# Editing an antibody against an NB-ARC domain-containing protein

The target, an NB-ARC domain-containing protein from Brassicaceae: MDEDPLQILEKLLHLKSVVLRYRSFDGRKMVCSKGGFPQLCNLGISLLYDLEEWIVEEGSMPCLRTLSIWYCEKLEELPEGLKYITSLKELKITDKNKEWKTKLVPGGESYHKVQHIPSVQLHYRGEE

The starting antibody Fv, numbered sequentially along each chain: VH: QVQLVESGGVVVQPGGSLRLSCAASGFTVRDNDMHWVRQAPGKGLEWVSLIVANRDIAHYSDSVKGRFTISRDNSKNSLYLQMNSLRTEDTALYYCAKADYDDSGFAYLSAWGQGTLVTVSS VL: QSVLTQPPSASGTPGQRVTISCSGSSADFEFVDINWYQHLPGTAPKLLIYSNNQRPSGVPDRFSGSKSGTSASLAISGLQSEDEADYYCAADLPDGSWVFGGGTKLTVL

The two are predicted to dock like this:
């Protein structure tokens, strides 16, 4: 529905930290393009209520060190392209969905996407 | 000019229910995140709840989750707080507030009403 | 869990500069902007600072804000008697909740 805001932001060569929230992005699909965010160190995505599909192309975010994801409840898979971001040191996911704890650990179906990341923190916050 | 006027605060007994109203003018409630914030006697400001612009999505503080419901009526340009299972610790001056946003999409409360007093006592 | 800690009180004399600190309890506060509110009892709270250091229209430039890492500061220069009030820092948290600091009562001597 709405345009992917990353098409504009990823061209800004000097950005080191970005947090995307529901007000700045409400699309169903997000694409982080090859060569985008060349100096980005920290990426947060928070409450992207409609996000269902996230694609990271090889060569995107070559300097990314931290990735934090809060309550992107329709996002069921991390992008395959995370495996190419060898600079990534910390992944934090806070969600109401317990499936991340089974998918992203050794033996899990998505472990190959994150096995290079030294610190992976998966926090479940169940609905009350 | 932006204005927010709360009403509905009264004295109620523990376990009771009460609905607060906030009439807005100078902007459209539907298009903005709207908040309730309260201040108990002798205490600081405490965030209570918000309803997200243009969505049926609300967030609540842990202290009220399951007991309070935030809502809006777009035809009356008004915000509501339905308070159930009231406790004495819910005694407070309740403020309605409108959010604006910085370039990163984080909110700040740019406009506030004068508040409506809820007293929960037996 | 997510907490903003402020000193409970601060004081100064007219003309002085006073600072009020606001410390976040976790690394998540690196990702959020801090805003500040002035609250005179009997009135509505008033926005003083948004986006860490921006003043809304009508707020004197003697009020300023800053943020470094998980900590923020409000500075009031040229202190005036009408600045006697409660001051709160606050944050819109990444999980969709909000938090206010405990508040600082500023006394102008």
């Amino acid at each position: 529905m709405d345009e992917d805001p990353l098409q504009i932001l990823e061209k800004l060569l000097h950005l080191k930290s970005v947090v995307l929230r529901y007000r700045s992005f409400d699309g169903r699909k997000m694409v982080c393009s090859k060569g985008g965010f060349p100096q980005l160190c920290n990426l947060g995505i928070s409450l992207l209520y409609d996000l269902e599909e996230w694609i990271v192309e090889e060569g995107s975010m070559p300097c990314l060190r931290t990735l934090s994801i809060w309550y992107c409840e329709k996002l069921e898979e991390l992008p395959e392209g995370l495996k190419y971001i060898t600079s990534l040191k910390e992944l934090k996911i806070t969600d109401k969905n317990k499936e991340w704890k089974t998918k992203l650990v050794p033996g899990g179906e998505s472990y190959h996407k994150v096995q290079h990341i030294p610190s992976v923190q998966l926090h479940y916050r169940g609905e009350e | 000019q932006v204005q927010l006027v709360e009403s509905g605060g009264v004295v109620v007994q523990p376990g009771g229910s009460l609905r607060l109203s906030c009439a807005a003018s100078g902007f459209t409630v539907r298009d903005n995140d709207m908040h309730w914030v309260r201040q108990a006697p002798g205490k600081g400001l405490e965030w209570v709840s918000l309803i997200v612009a243009n969505r049926d999505i609300a967030h609540y503080s842990d202290s009220v989750k399951g007991r309070f419901t935030i809502s809006r009526d777009n035809s009356k340009n008004s915000l509501y707080l339905q308070m159930n299972s009231l406790r004495t610790e819910d005694t407070a001056l309740y403020y309605c507030a409108k959010a604006d946003y910085d370039d990163s999409g984080f909110a700040y409360l740019s406009a506030w009403g004068q508040g409506t007093l809820v007293t929960v006592s037996s | 869990q997510s907490v903003l800690t402020q000193p409970p009180s601060a004081s100064g004399t007219p003309g002085q500069r006073v600072t009020i600190s606001c410390s976040g309890s976790s690394a998540d506060f690196e990702f959020v902007d801090i805003n500040w509110y002035q609250h005179l009892p009997g009135t509505a709270p008033k926005l003083l600072i948004y986006s860490n250091n921006q003043r809304p229209s009508g707020v004197p430039d003697r009020f300023s804000g800053s943020k470094s890492g998980t900590s923020a500061s409000l500075a009031i220069s040229g202190l005036q008697s009408e600045d006697e009030a409660d001051y709160y820092c606050a944050a819109d948290l990444p999980d969709g909740s909000w938090v206010f600091g405990g508040g600082t009562k500023l006394t102008v001597l």

All structures and binding effects here were predicted by computation, and none was measured.

1. Light D92N changed a CDR-L3 aspartate that formed a salt bridge with target R21. The mutant was predicted to bind worse than the starting design, which remained the parent. Asparagine still hydrogen-bonded to R21, and light D95 gained contact with target W70. Since the amide has nearly the same shape as the acid, the missing charge probably accounted for the loss.

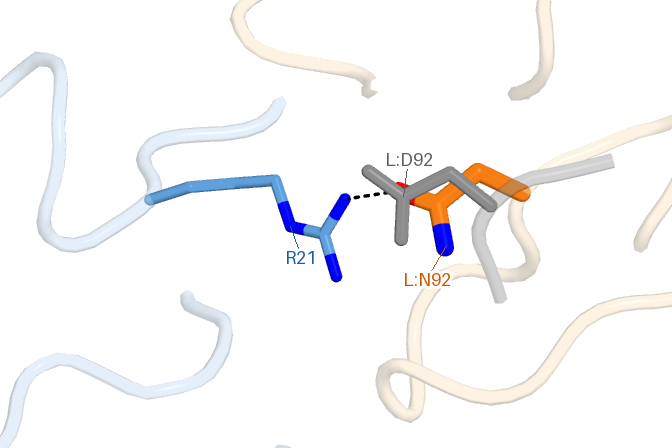
Light D92N beside target R21, with the old side chain in gray, the new one in orange and target residues in blue. Each close-up shows one of several predicted models, with close polar atoms joined by dashes; only those that persist from model to model count as bonds in the text.

2. Heavy R55A shortened a CDR-H2 arginine that lay against target Y49 and paired with target D50. Predicted binding was reduced, and the edit was dropped. Alanine held neither partner, suggesting that arginine's reach and charge were useful here.

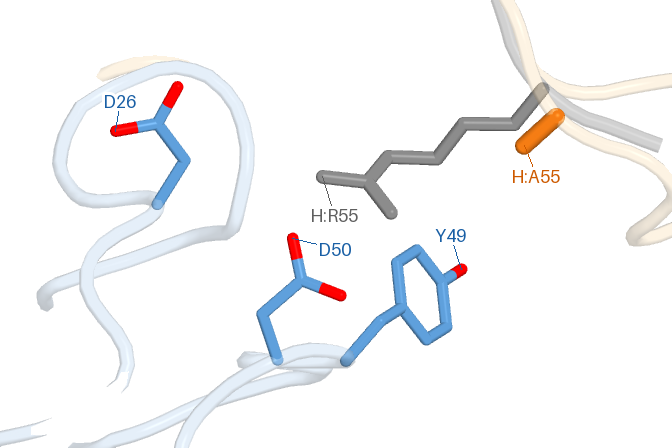
Heavy R55A with target D26, Y49 and D50.

3. Light D92P and G96L altered CDR-L3 together. The aspartate paired with target R21, while the glycine only grazed target R21 and L47. The mutant was far less likely to bind, by the model, and was discarded. Leucine settled against target Y22 and L47, but proline made no lasting contact. Besides removing the salt bridge, the pair may have strained the loop, since both new residues restrict the backbone.

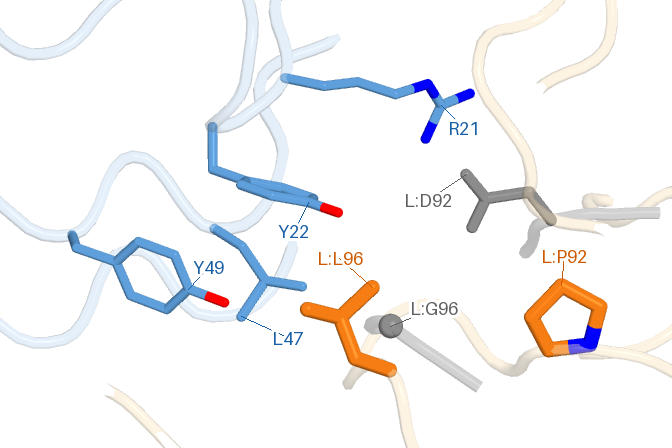
Light D92P and G96L with target R21, Y22, L47 and Y49.

4. Heavy D33L replaced a CDR-H1 residue hydrogen-bonded to target Y22, and heavy F106Y added a hydroxyl to a CDR-H3 ring resting on target V19 and R21. The pair was expected to reduce affinity sharply and was not kept. Tyrosine retained the ring's contacts, but leucine could not make the hydrogen bond. Heavy V52 also lost target Y49, and light F31 lost target V19, hinting at a wider disturbance from either edit.

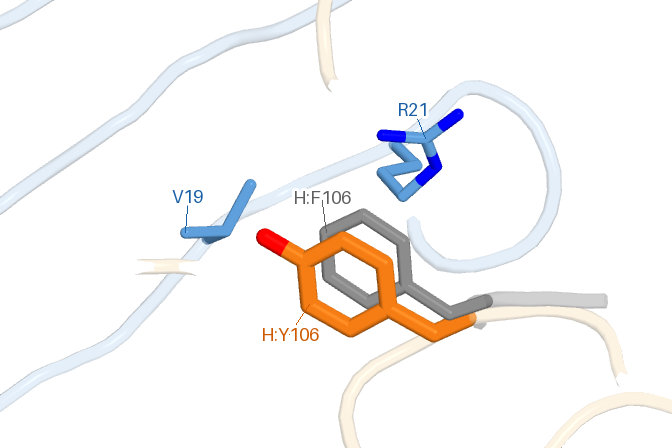
Heavy F106Y with target V19 and R21.

5. Heavy R55H changed the arginine serving target Y49 and D50, while heavy G105E put an acid where a CDR-H3 glycine brushed target R21. Predicted binding was essentially unchanged, so the parent stayed. Histidine scarcely reached the arginine's partners, whereas glutamate lay against R21 and hydrogen-bonded to its backbone and to target S24. A gain in one loop may have offset a loss in the other.

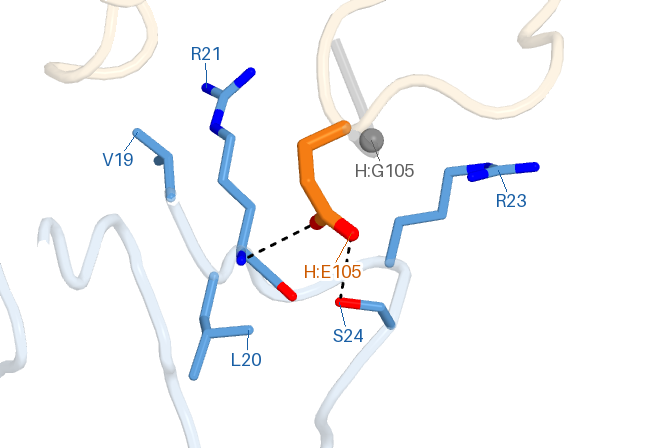
Heavy G105E with target V19 through R21, R23 and S24.

6. Heavy G105D replaced the same glycine near target R21, alongside light Q54N at a CDR-L2 position with no stable target contact. The edits were predicted to boost binding, and the mutant became the parent. Aspartate anchored hydrogen bonds to target R21, R23 and S24, many involving backbone atoms. Heavy D33 and light D92 also gained salt bridges to R23. Light N54 stayed off the target, so the aspartate seemed the likelier cause, though it was not tested alone.

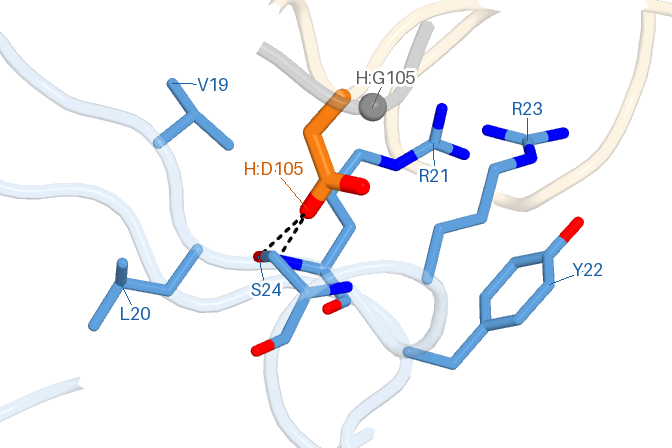
Heavy G105D along target residues V19 through S24.

7. Heavy I57T put a smaller, polar residue where a CDR-H2 isoleucine leaned on target Y49. The mutant was about as likely to bind, by the model, and isoleucine was retained. Threonine touched the same ring, perhaps because it shares isoleucine's branched shape.

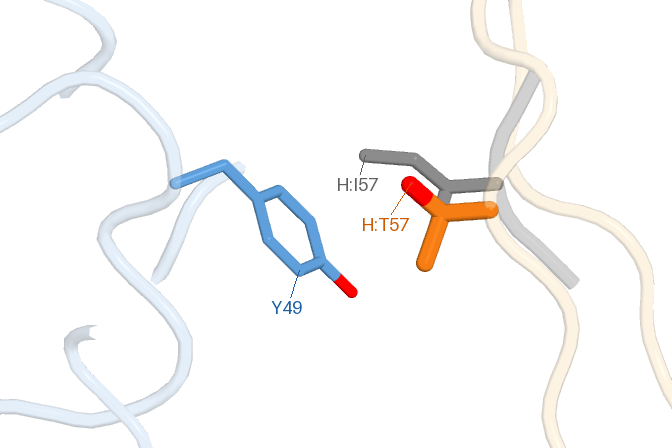
Heavy I57T beside target Y49.

8. Heavy D102G removed a CDR-H3 side chain that had no regular partner on the target. This was expected to enhance affinity, and it was carried forward. Glycine made no contact either. Heavy D33 gained packing against target Y22 but lost its salt bridge to target R23, and heavy D105 lost some backbone hydrogen bonds. These shifts did not explain the gain, though glycine may have let the loop bend more comfortably.

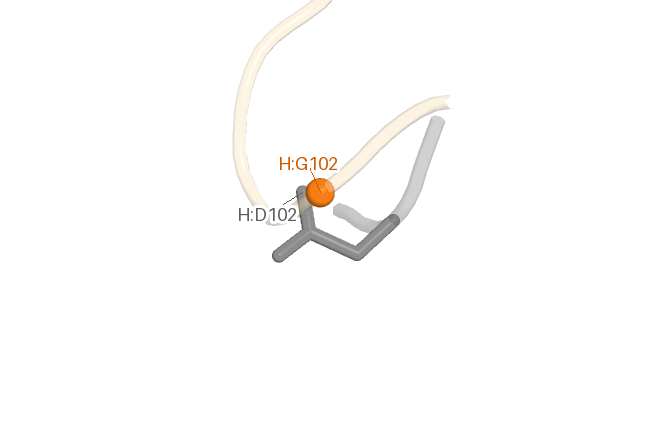
Heavy D102G, with no target residue near enough to draw.

9. Heavy Y101F and F106K changed the CDR-H3 rings that lay against target R23 and against target V19 and R21, respectively. The mutant was predicted to bind worse and was set aside. Phenylalanine still covered R23, but lysine hardly met V19 or R21, and smaller contacts shifted nearby. A positive charge probably made a poor replacement for a ring beside a valine and an arginine, although the edits were not separated.

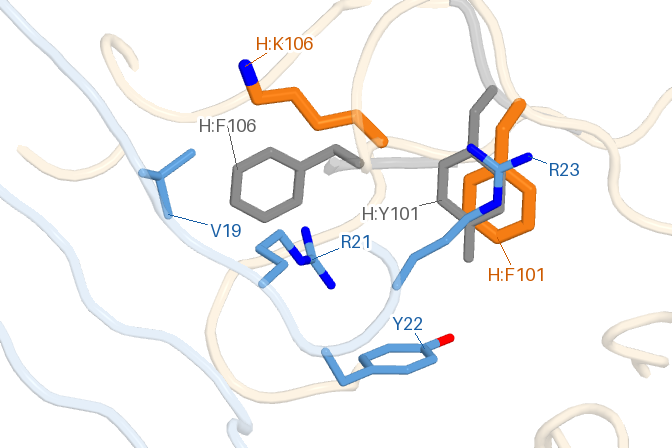
Heavy Y101F and F106K with target V19, R21, Y22 and R23.

10. Heavy A58T enlarged a CDR-H2 residue that did not engage the target. Predicted binding was about the same, and the parent was kept. Threonine found no partner either, which likely explained the lack of effect.

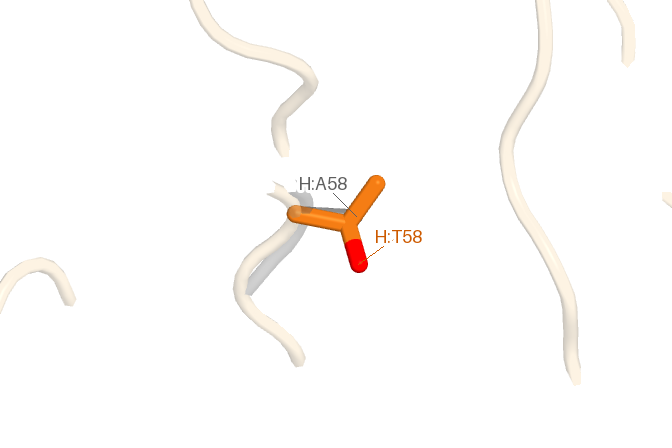
Heavy A58T, with no target residue within drawing range.

11. Heavy D33E lengthened the acid that touched and hydrogen-bonded to target Y22, while light D95T changed a CDR-L3 residue resting on target Y71. Predicted binding was improved, making this the new parent. Glutamate kept the hydrogen bond and added a salt bridge to target R23, and threonine stayed against Y71. Heavy Y101 gained a hydrogen bond to the R23 backbone, while heavy D105 rearranged its bonds and heavy V52 left target Y49. The longer acid may have secured R23, but shedding a charge beside Y71 could also have helped.

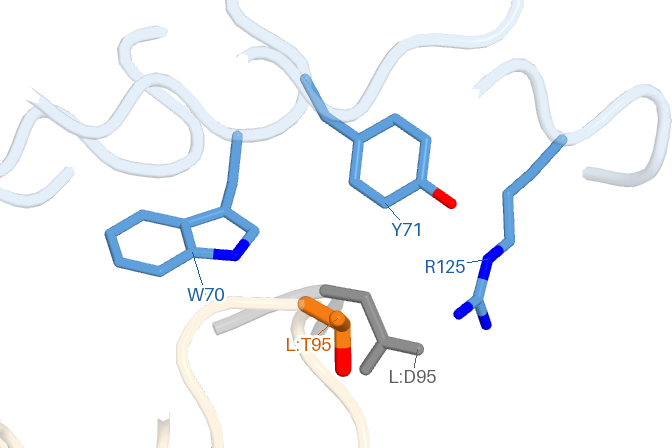
Light D95T with target W70, Y71 and R125.

12. Heavy R55Y replaced the arginine at target Y49 and D50, and heavy Y101F removed the hydroxyl from the ring that touched target R23 and bonded to its backbone. The pair was predicted to diminish binding and was dropped. Tyrosine contacted both of the arginine's partners, but offered D50 a hydrogen bond in place of a salt bridge. Phenylalanine kept only the packing, and heavy E33 and D105 also lost bonds to R23. Weaker polar contacts at either site could have been responsible.

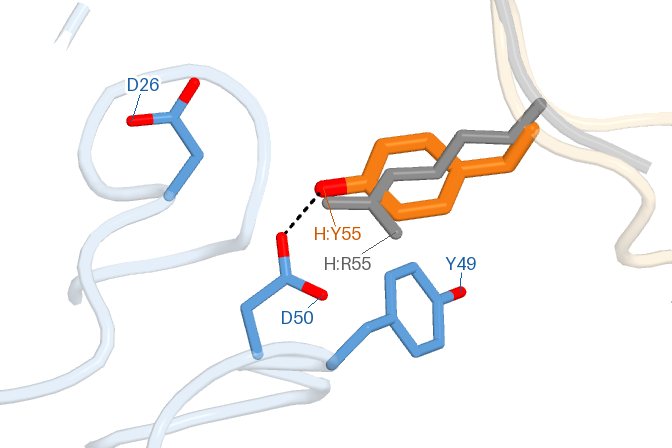
Heavy R55Y with target D26, Y49 and D50.

13. Heavy Y101W enlarged the ring at target R23, and light T95V made the residue against target Y71 nonpolar. Predicted binding was effectively unchanged, so neither edit was adopted. Both residues still met their partners, though tryptophan lacked the hydrogen bond to the R23 backbone. That bond therefore looked dispensable, unless the larger ring or the valine compensated.

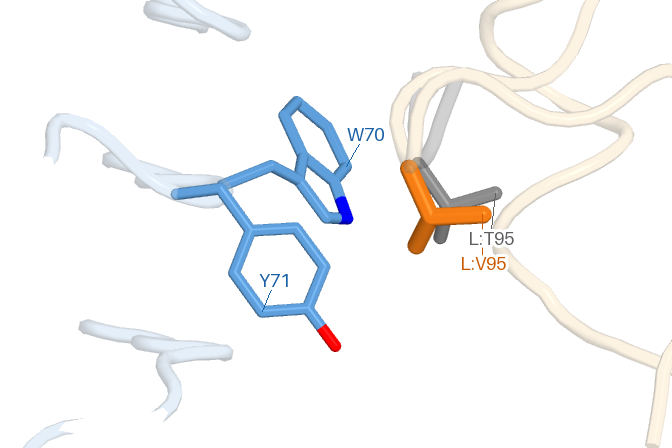
Light T95V with target W70 and Y71.

14. Heavy R55F again changed the partner of target Y49 and D50, this time with heavy A107S at a CDR-H3 position that skimmed target R23. The mutant was predicted to bind much worse and was discarded. Phenylalanine abandoned both partners for target Y22, and serine made no consistent contact. Heavy E33 lost its bonds to Y22 and R23, and heavy Y101 lost its hydrogen bond. The ring may have intruded on that network, though the serine could also have unsettled it.

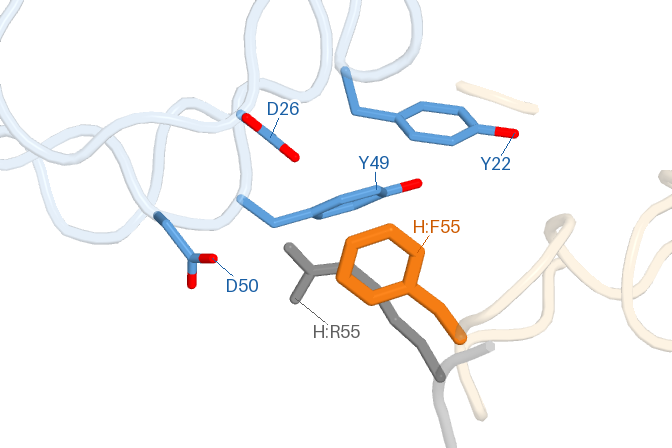
Heavy R55F with target Y22, D26, Y49 and D50.

15. Heavy D105N neutralized the acid engaging target R21, R23 and S24. Light P94F replaced a CDR-L3 proline that sat against target W70 and hydrogen-bonded through its backbone to target S46. Predicted binding was greatly reduced, and the parent stood. Phenylalanine kept those contacts and reached target V19, but asparagine lost R21 and the salt bridge to R23. The missing charge was a plausible cause, as was the loss of proline's rigidity.

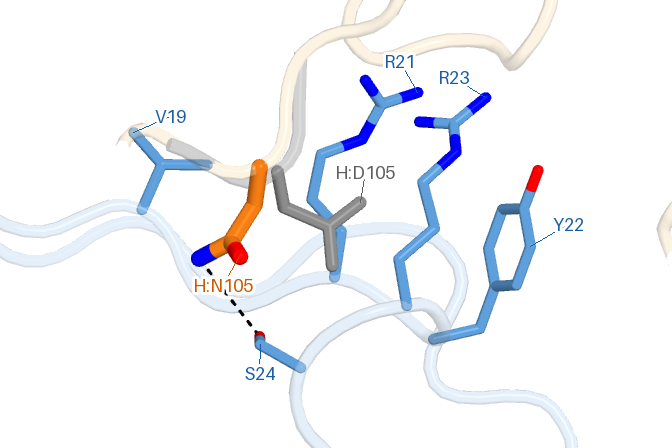
Heavy D105N with target V19 and R21 through S24.

16. Light D28G removed the CDR-L1 acid paired with target K92, and light D92V replaced the acid paired with target R21 and R23. The edits were expected to reduce affinity severely and were not kept. Glycine lost K92, valine only brushed R21, and heavy E33, Y101 and D105 each lost a bond to R23. Stripping acids from this basic surface probably loosened the hold of both chains.

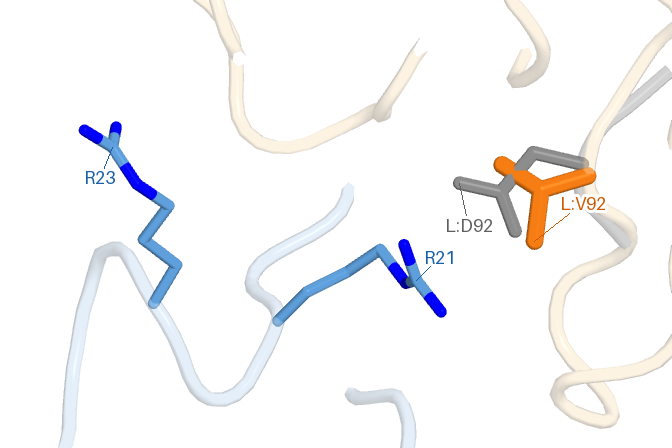
Light D92V with target R21 and R23.

The best design overall was mutant 11, which carried heavy D33E, D102G and G105D with light Q54N and D95T. It was predicted to bind far better than the start, with a confidently modelled interface.

Its sequence: VH: QVQLVESGGVVVQPGGSLRLSCAASGFTVRDNEMHWVRQAPGKGLEWVSLIVANRDIAHYSDSVKGRFTISRDNSKNSLYLQMNSLRTEDTALYYCAKADYGDSDFAYLSAWGQGTLVTVSS VL: QSVLTQPPSASGTPGQRVTISCSGSSADFEFVDINWYQHLPGTAPKLLIYSNNNRPSGVPDRFSGSKSGTSASLAISGLQSEDEADYYCAADLPTGSWVFGGGTKLTVL

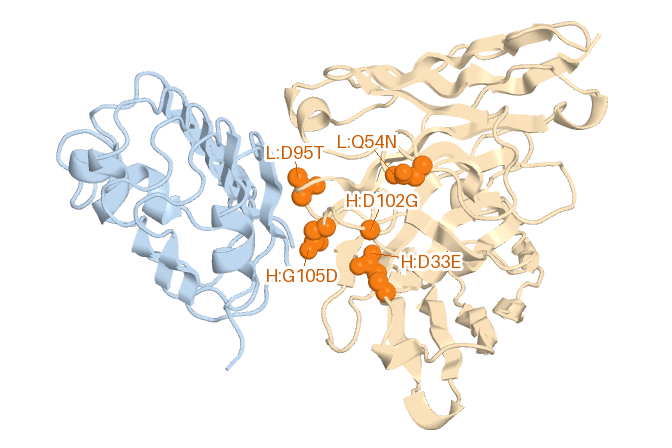
The final complex, with the target in pale blue, the binder in pale orange and side chains that differ from the start as orange spheres.

Above all, the predictions favored acids around target R21 and R23: aspartate at light 92 and heavy 105, and glutamate at heavy 33, which also bonded to target Y22. Light D28 supplied another acid for target K92, though it was never edited alone. Target Y49 and D50 called for the opposite charge, with heavy R55 supported by heavy I57 and H59.

Packing came from heavy F106 on target V19 and R21, heavy Y101 on target R23, and light F31 and P94 around target W70. The model tolerated threonine at heavy 57, accepted tryptophan at heavy 101 together with valine at light 95, and preferred glycine to aspartate at heavy 102, which made no steady target contact.

The predictions argued against neutralizing the interface acids, even with similarly shaped amides, and against trading heavy R55 for alanine. Aromatic rings at heavy 55 and lysine at heavy 106 also appeared in disfavored mutants, though always beside a second edit.